Biochemist: How does an antibody grip a surface where greasy side chains lie among charged and polar ones? Covering the greasy ones pays, but any polar group pulled out of water needs a new partner. Our target is a response regulator from Eubacteriales, possibly just one domain of it, and the binder is an antibody Fv.

Target: MNILVIDNDPAELERLTACLQEKGADVKVTAFTDPLLAVKYGYNNPVDVVYAKTDMRGLGGEDVARLLRNIHPDIRIELQDT

Starting heavy and light chains: VH: QVQLQQPGTDLVKPGASVKLSCKASGYDITEAPMHWVKQRPGQGLEWIGNIFAFVDDINQNEKFKNKATLTVDKSSSTAYMHLSSLTSEDSAVYYCAILYDGLSYWGQGTTLTVSS VL: DIVMTQSQKFMSTSVGDRVSVTCKASQNIRSYLAWYQQKPGQSPKALIYSASKRYSGVPDRFTGSGSGTDFTLTISDVQSEDLTEYFCEQSYSGPHTFGGGTKLEIK

Co-folded model of the target and the binder:
């Protein structure tokens, strides 16, 4: 399972990444603080699930979801609120 | 009514360059990757690359790294592929395509002939 | 580069039949496989993405299956307009690569 995690705050990103990696042996987590770099990664690589903060600098989680659904129509999006 | 419009033919001399166009209507050209595909007669399809203008991302087949340059002009809703140093190996049909959300749009293709 | 092999270049079939076109990847591509139809003198038309999902407007008689390295496009109740060429494409790893094509012909 390929999980993409996006949060401008590096500490929050690291905490969520560690939590997600504990949930499965076959989980690959890729993390970005920059949502534009995350979208660029996601359209070039397999992604099954995205965890993204709703409010982010550069691009909000809902826009990340919209753009990635164009490429991964079955992708699961988990928006994280403050 | 998304449409991708390409010129039907282009005839050029060896050693010259050409800029092939793909005009999108009814769609924001920046919201998905624009793909370019080459097809020579009697041969299969060959992926040249794509451009995802929203994130300024360009991916190219290494075979075409020094041959093709992909750009987008948002104001004219037109994607471009510049082909340089043309040889007979560049004679082919070139397609542009947008694929998103279970939908697909293909241009009709430009037939490029490189001949002296 | 990932090589996509369509071992049968030509296949004979009749209207109303069921035919299967196969595609094999040189390595595991999971489900990152698409199928295209191309009629003579026309641009490709996308049929299947993610190995098994139909593009909008594609008839139900077109079915994609498989994962990993072995993939199949099945056409049930073949129509005369289906007697044309089919290509697979992988999008798992750059560069994207296509199979060599399979032409369906009337028996």
């Amino acid at each position: 399972m390929n999980i993409l995690v996006i949060d401008n705050d590096p500490a929050e990103l690291e905490r969520l990444t560690a939590c997600l990696q504990e949930k499965g042996a076959d989980v690959k987590v890729t993390a970005f603080t920059d949502p534009l770099l995350a979208v660029k990664y996601g359209y070039n690589n397999p992604v099954d699930v995205v965890y993204a903060k709703t409010d982010m600098r550069g691009l909000g989680g809902e826009d990340v979801a919209r753009l990635l659904r164009n490429i991964h129509p079955d992708i699961r999006i988990e928006l994280q609120d403050t | 009514q998304v449409q991708l419009q390409q010129p039907g033919t282009d005839l050029v001399k060896p050693g010259a360059s050409v800029k092939l166009s793909c005009k999108a209507s009814g769609y924001d050209i920046t919201e998905a990757p624009m793909h370019w595909v080459k097809q020579r007669p009697g041969q299969g399809l060959e992926w040249i690359g794509n451009i995802f203008a929203f994130v300024d991302d360009i991916n190219q087949n290494e075979k075409f790294k020094n041959k093709a340059t992909l750009t987008v002009d948002k104001s004219s809703s037109t994607a471009y592929m510049h082909l340089s140093s043309l040889t007979s190996e560049d004679s082919a049909v070139y397609y542009c395509a947008i694929l998103y959300d279970g939908l697909s749009y293909w241009g009709q293709g430009t037939t490029l002939t490189v001949s002296s | 580069d990932i090589v996509m092999t369509q071992s049968q270049k030509f296949m004979s079939t009749s209207v109303g039949d069921r035919v299967s076109v196969t595609c094999k990847a040189s390595q595991n591509i999971r489900s990152y496989l698409a199928w295209y139809q191309q009629k003579p003198g026309q641009s490709p038309k996308a049929l299947i993405y993610s190995a098994s999902k139909r593009y909008s407007g594609v008839p139900d008689r077109f079915t994609g299956s498989g994962s990993g390295t072995d993939f199949t496009l099945t056409i049930s109740d073949v129509q005369s307009e289906d007697l044309t060429e089919y290509f697979c494409e992988q999008s798992y790893s750059g560069p994207h690569t296509f199979g060599g094509g399979t032409k369906l012909e009337i028996k």

Structural biologist: All the structures and changes in binding here are computed, and none is confirmed by measurement. Numbering runs sequentially along each chain, with no antibody scheme.

Biochemist: Which way do heavy D57M and light Y32M shift affinity?

Structural biologist: Downward, by prediction. CDR-H2 loses a charge and CDR-L1 an aromatic ring. Neither this variant nor the start has a reliable pose, so contacts cannot explain the drop.

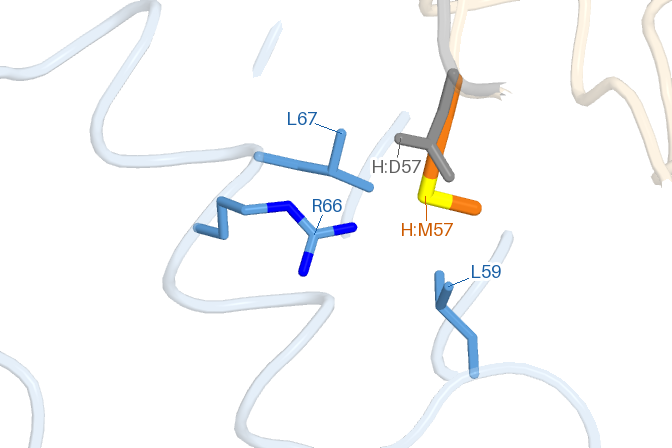
Heavy D57M near target Leu59, Arg66 and Leu67, with the old side chain gray, the new one orange and target residues blue. These views use one predicted model apiece and draw its polar contacts as dashes; a bond that most other predictions lack is treated as absent in the text.

Biochemist: Up, down or flat for heavy D57L with light Y92R?

Structural biologist: Predicted binding goes down. Another hydrophobic residue replaces heavy Asp57, while CDR-L3 trades a ring for a positive charge. The acid may be useful, but the placement remains uncertain and neither replacement comes alone.

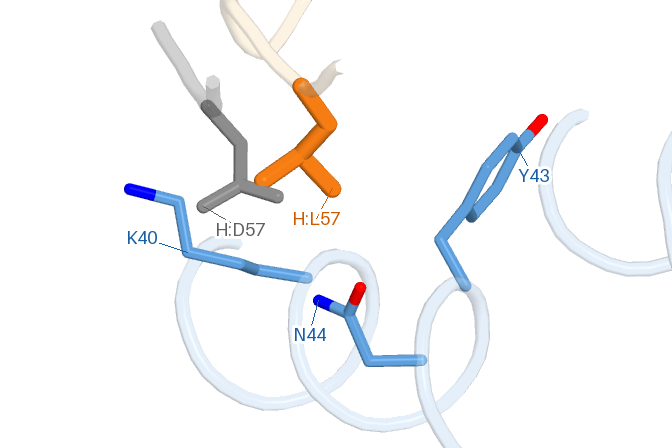
Heavy D57L beside target Lys40, Tyr43 and Asn44.

Biochemist: Suppose we swap in heavy F52V, F54M and V55A, plus light Y32F. An upgrade?

Structural biologist: No, a predicted downgrade. CDR-H2 gives up two rings and some bulk, and CDR-L1 a hydroxyl. That plausibly leaves less to grip with, though there is no dependable pose to check. The start remains the current lead.

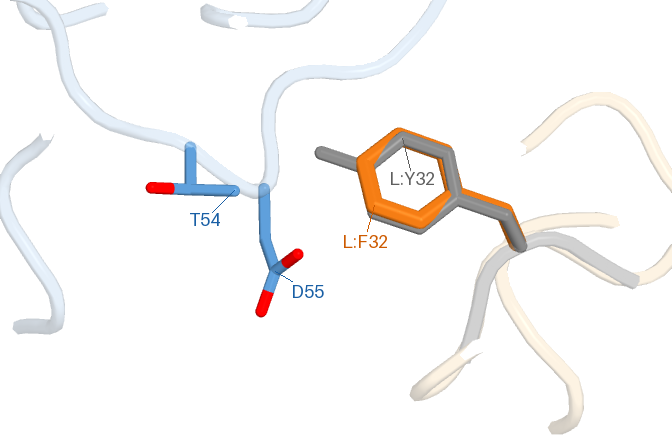
Light Y32F with target Thr54 and Asp55.

Biochemist: If the current lead acquires heavy E31A and N59D, where does binding move?

Structural biologist: Downward, the prediction says. An acid leaves CDR-H1 and another appears in CDR-H2. With no settled complex, I cannot say which matters.

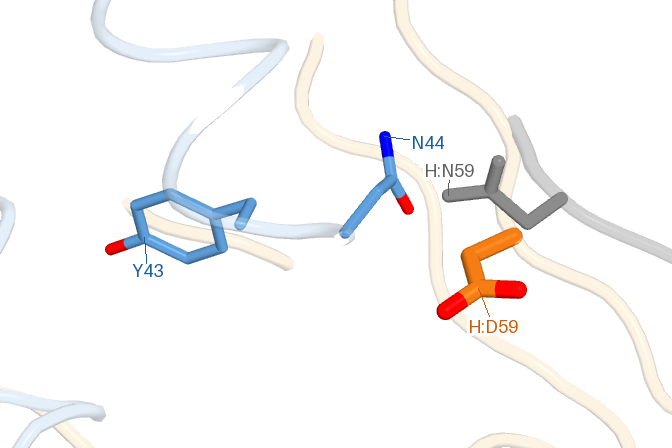
Heavy N59D beside target Tyr43 and Asn44.

Biochemist: Predict the direction for heavy V55I and L99K.

Structural biologist: Upward; affinity is expected to rise, and a credible pose emerges. Heavy Ile55 in CDR-H2 rests against Leu36, Val39 and Lys40 on a target helix, while heavy Lys99 in CDR-H3 only grazes target Asn70. Isoleucine's extra carbon may fill out that nonpolar patch, which includes the lysine's hydrocarbon stem, but either edit could be responsible. Both carry forward into the current lead.

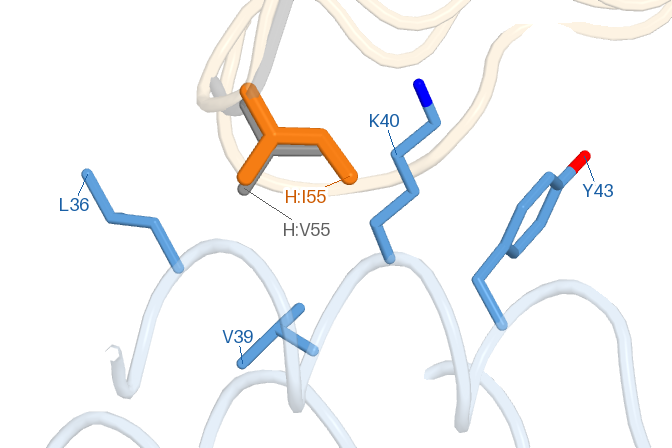
Heavy V55I with target Leu36, Val39, Lys40 and Tyr43.

Biochemist: Heavy E31K with I55F: up, down or flat?

Structural biologist: Sharply down in the prediction. In the current lead, heavy Glu31 forms a salt bridge with target Arg66, leans on Leu67 and makes a backbone hydrogen bond to Asn70. Lysine would put like charges together, and phenylalanine may be too bulky where heavy Ile55 fits. The variant no longer docks reliably.

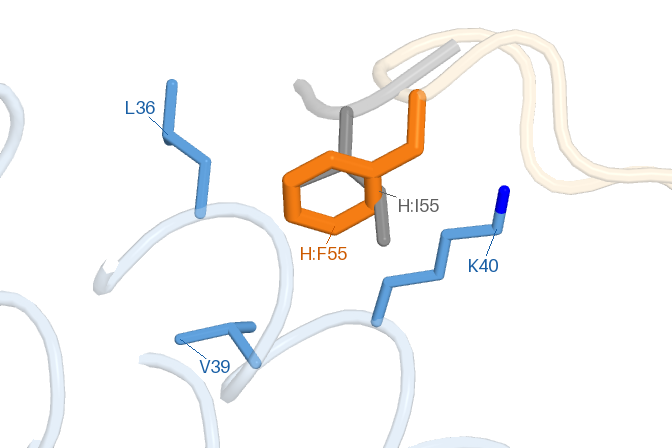
Heavy I55F beside target Leu36, Val39 and Lys40.

Biochemist: Would heavy D101E with light Y49H be an upgrade?

Structural biologist: More of a wash, as computed. Heavy Glu101 keeps the hydrogen bond to target Asn70, understandably, since it uses the backbone. Light His49, in the framework, lies against target Pro73 as the tyrosine does. Elsewhere, heavy Phe54 leaves target Leu36, and light Ser50 and Lys53 lose their hydrogen bond and salt bridge to target Asp74. Why those losses cost nothing apparent is unclear. Neither edit is kept.

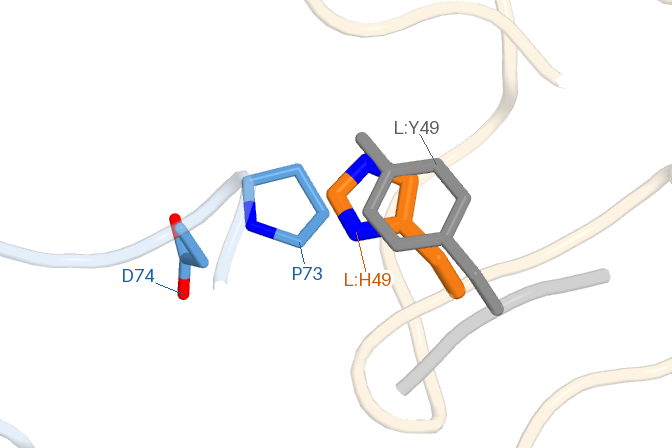
Light Y49H beside target Pro73 and Asp74.

Biochemist: Imagine the current lead with heavy E31V and light S50D. Which way does binding go?

Structural biologist: Steeply downward, by prediction. Valine cannot keep the salt bridge to target Arg66. In CDR-L2, light Ser50 hydrogen-bonds to target Asp74, which an aspartate would probably repel. Either could explain why the pose becomes uncertain.

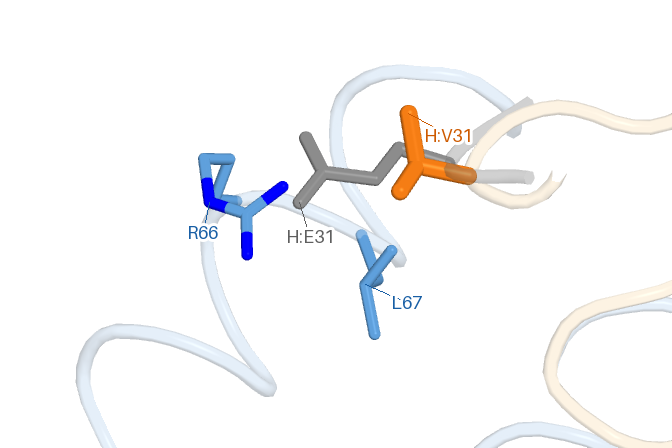
Heavy E31V with target Arg66 and Leu67.

Biochemist: How do heavy N50T and light R30N shift affinity?

Structural biologist: It is expected to drop. In the current lead, heavy Asn50 hydrogen-bonds to target Tyr43, and light Arg30 in CDR-L1 pairs with target Asp48. Threonine may not reach as far, and asparagine cannot form a salt bridge. The variant lacks a trustworthy pose, and I cannot divide the blame.

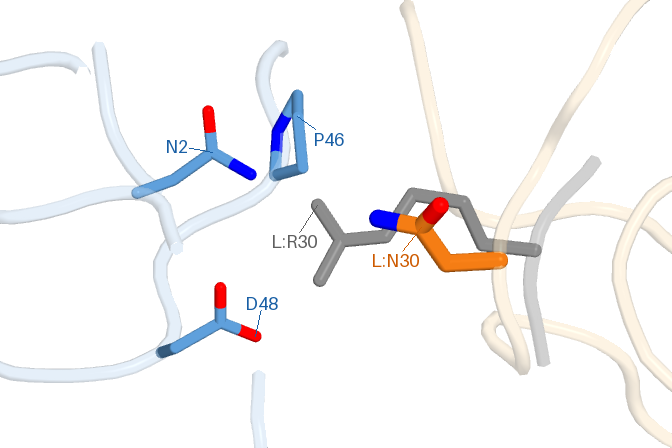
Light R30N near target Asn2, Pro46 and Asp48.

Biochemist: Call it up, down or flat: heavy P33T and K99S.

Structural biologist: Down, as modelled. Heavy Pro33 in CDR-H1 nestles against target Tyr43 and Ile71. Threonine is more polar and frees the backbone, which may spoil that fit. Serine replaces a lysine that hardly reaches the target, and no clear binding mode remains.

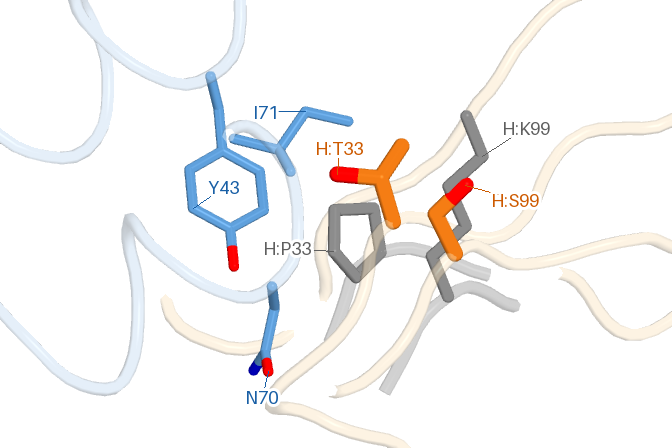
Heavy P33T and K99S with target Tyr43, Asn70 and Ile71.

Biochemist: Suppose we take heavy P33I, K99H and L103E with light Y32F. Is that an upgrade?

Structural biologist: No, a computed downgrade, with an unresolved pose. In the current lead, light Tyr32 touches target Pro46 and His72 and hydrogen-bonds to the Val47 backbone; phenylalanine lacks the hydroxyl for that. Isoleucine keeps heavy position 33 nonpolar but changes its shape. Heavy Leu103 has no steady target contact to lose, and the histidine's role is unclear.

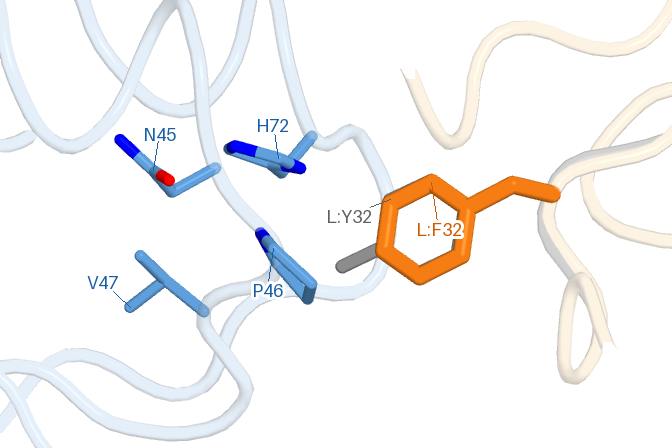
Light Y32F with target Asn45, Pro46, Val47 and His72.

Biochemist: And if the current lead acquires heavy P33Y and K99N?

Structural biologist: Predicted binding moves downward. Tyrosine may crowd the spot by target Tyr43 and Ile71, and the variant finds no firm placement. Polar, branched and aromatic replacements together suggest that compact proline suits this position. However, each also removes heavy Lys99, which could matter more than its faint contact implies.

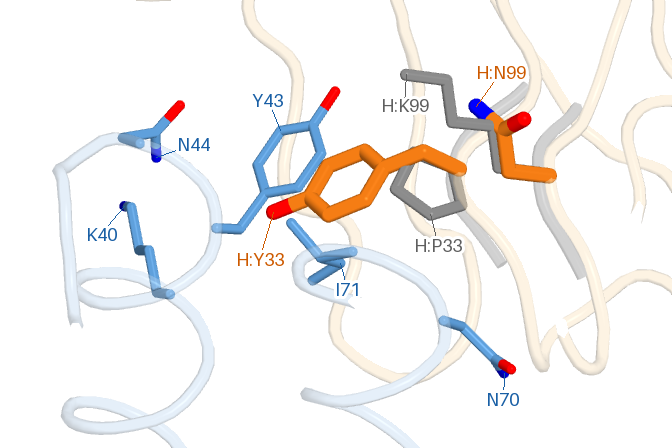
Heavy P33Y and K99N near target Lys40, Tyr43, Asn44, Asn70 and Ile71.

Biochemist: Which direction do you predict for heavy M34T, I58T and L103S with light G94P?

Structural biologist: Upward; modelled affinity rises greatly. None of these positions holds a steady target contact beforehand, and afterward only heavy Thr58 brushes target Tyr43. The gains appear nearby: heavy Ala32 meets target Asn70, heavy Asn50 adds a backbone hydrogen bond to target Tyr43, and heavy Phe52 reaches target Leu67. Meanwhile, heavy Asp57 loses its packing against target Lys40 and its hydrogen bond to Asn44, and light Tyr32 leaves target His72.

I infer that three smaller polar residues and a rigid proline in CDR-L3 resettle the loops, though the contacts hardly explain so large a gain. All four edits join the current lead.

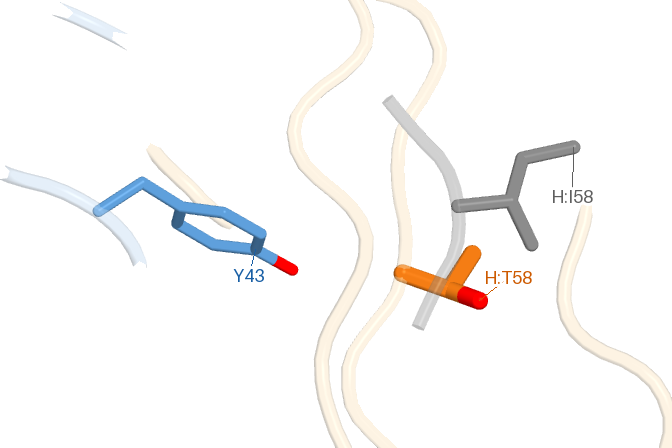
Heavy I58T beside target Tyr43.

Biochemist: Up, down or flat for heavy A32T, Y100N and D101Y with light S50D?

Structural biologist: Far down, by prediction. In the current lead, heavy Ala32 and Tyr100 press against target Asn70, and the heavy Asp101 backbone hydrogen-bonds to it. Of those contacts, only a glancing touch from heavy Asn100 survives. Light Asp50 loses target Asp74, plausibly through repulsion.

The disturbance spreads: heavy Asn50 and Asn59 lose backbone hydrogen bonds to target Tyr43, and heavy Phe54 leaves target Leu36. New packing of heavy Ile55 against target Val39 and heavy Asp57 against target Lys40 apparently cannot compensate.

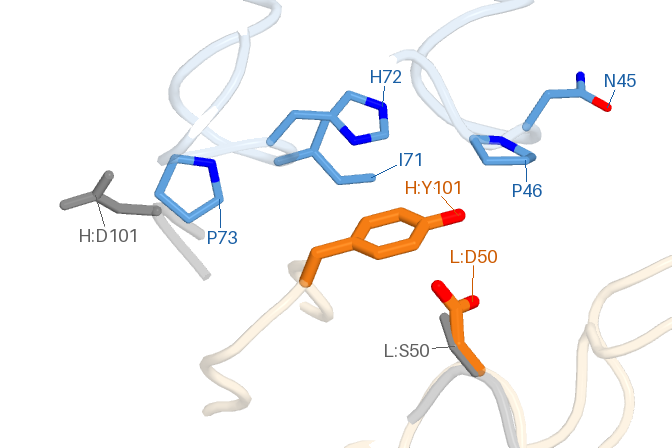
Heavy D101Y and light S50D with target Asn45, Pro46, Ile71, His72 and Pro73.

Biochemist: Would swapping in heavy F52W and N59P, with light Y32L and Y92F, be an upgrade?

Structural biologist: No, a large predicted downgrade, leaving no reliable pose. Heavy Phe52 sits among target Val39, Tyr43, Leu67 and Ile71, where tryptophan may not fit. Heavy Asn59 hydrogen-bonds to target Tyr43 and Asn44, whereas proline has neither a side-chain amide nor a backbone NH. Leucine cannot reproduce light Tyr32's hydrogen bonds to target Val47 and Asp48. Light Tyr92 rests on target Pro46, which phenylalanine might still manage.

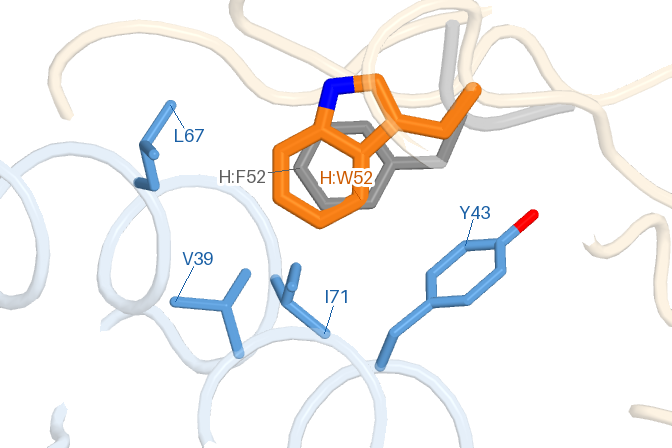
Heavy F52W among target Val39, Tyr43, Leu67 and Ile71.

Biochemist: If the current lead picks up heavy D57E and light R30N, where does binding move?

Structural biologist: Upward, the prediction says, and both edits are kept. Heavy Asp57 has a salt bridge to target Lys40. Glu57 instead lies against that lysine, keeps the packing and backbone hydrogen bond with target Tyr43, and adds a hydrogen bond to Asn44, perhaps thanks to its longer reach. Light Asn30 gives up the salt bridge to target Asp48 and just skims Asn2. That bridge seems dispensable here, which casts suspicion on heavy N50T in the earlier pairing, although the background differs.

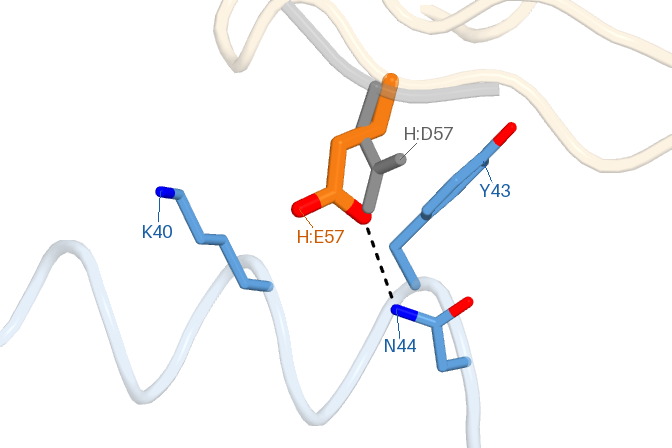
Heavy D57E beside target Lys40, Tyr43 and Asn44.

Biochemist: Which design is best overall?

Structural biologist: That variant, with a confidently modelled interface and far better predicted binding than the start. It carries heavy M34T, V55I, D57E, I58T, L99K and L103S, plus light R30N and G94P.

Its sequences: VH: QVQLQQPGTDLVKPGASVKLSCKASGYDITEAPTHWVKQRPGQGLEWIGNIFAFIDETNQNEKFKNKATLTVDKSSSTAYMHLSSLTSEDSAVYYCAIKYDGSSYWGQGTTLTVSS VL: DIVMTQSQKFMSTSVGDRVSVTCKASQNINSYLAWYQQKPGQSPKALIYSASKRYSGVPDRFTGSGSGTDFTLTISDVQSEDLTEYFCEQSYSPPHTFGGGTKLEIK

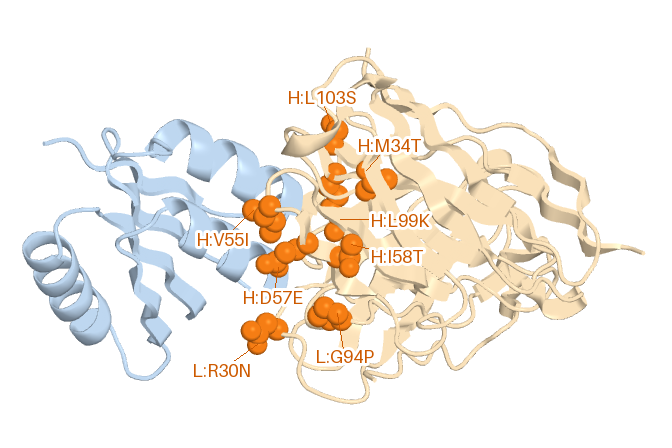
The whole final complex, with the target pale blue, the binder pale orange and side chains that differ from the start as orange spheres.

Biochemist: So what does this target want from a binder?

Structural biologist: The predictions favor a closely fitted nonpolar center. Heavy Pro33, Phe52, Phe54 and Ile55 together cover target Leu36, Val39, Lys40, Tyr43, Leu59, Leu67 and Ile71. Beside them, hydrogen-bonding residues at heavy Asn50, Glu57 and Asn59 engage target Tyr43 and Asn44. Small heavy Ala32 and aromatic Tyr100 lie against target Asn70, while the acids at heavy 31 and 101 bond to it through their backbones and pair with target Arg66 and Arg69, respectively.

On the light chain, they favor tyrosines against the target's loops: Tyr32 and Tyr92 on target Pro46, and Tyr49 on target Pro73, where histidine seems tolerated. Hydroxyls at light 32 and 50 suit target Asp48 and Asp74. Loop positions with little direct contact deserve attention too.

Because every edit comes with others, individual preferences remain inferences. The predictions argue against removing the acid at heavy 31, placing an acid opposite target Asp74, enlarging heavy 33, 52 or 55 beyond their present fit, stripping light Tyr32 of its hydroxyl, or loosening the hold on target Asn70.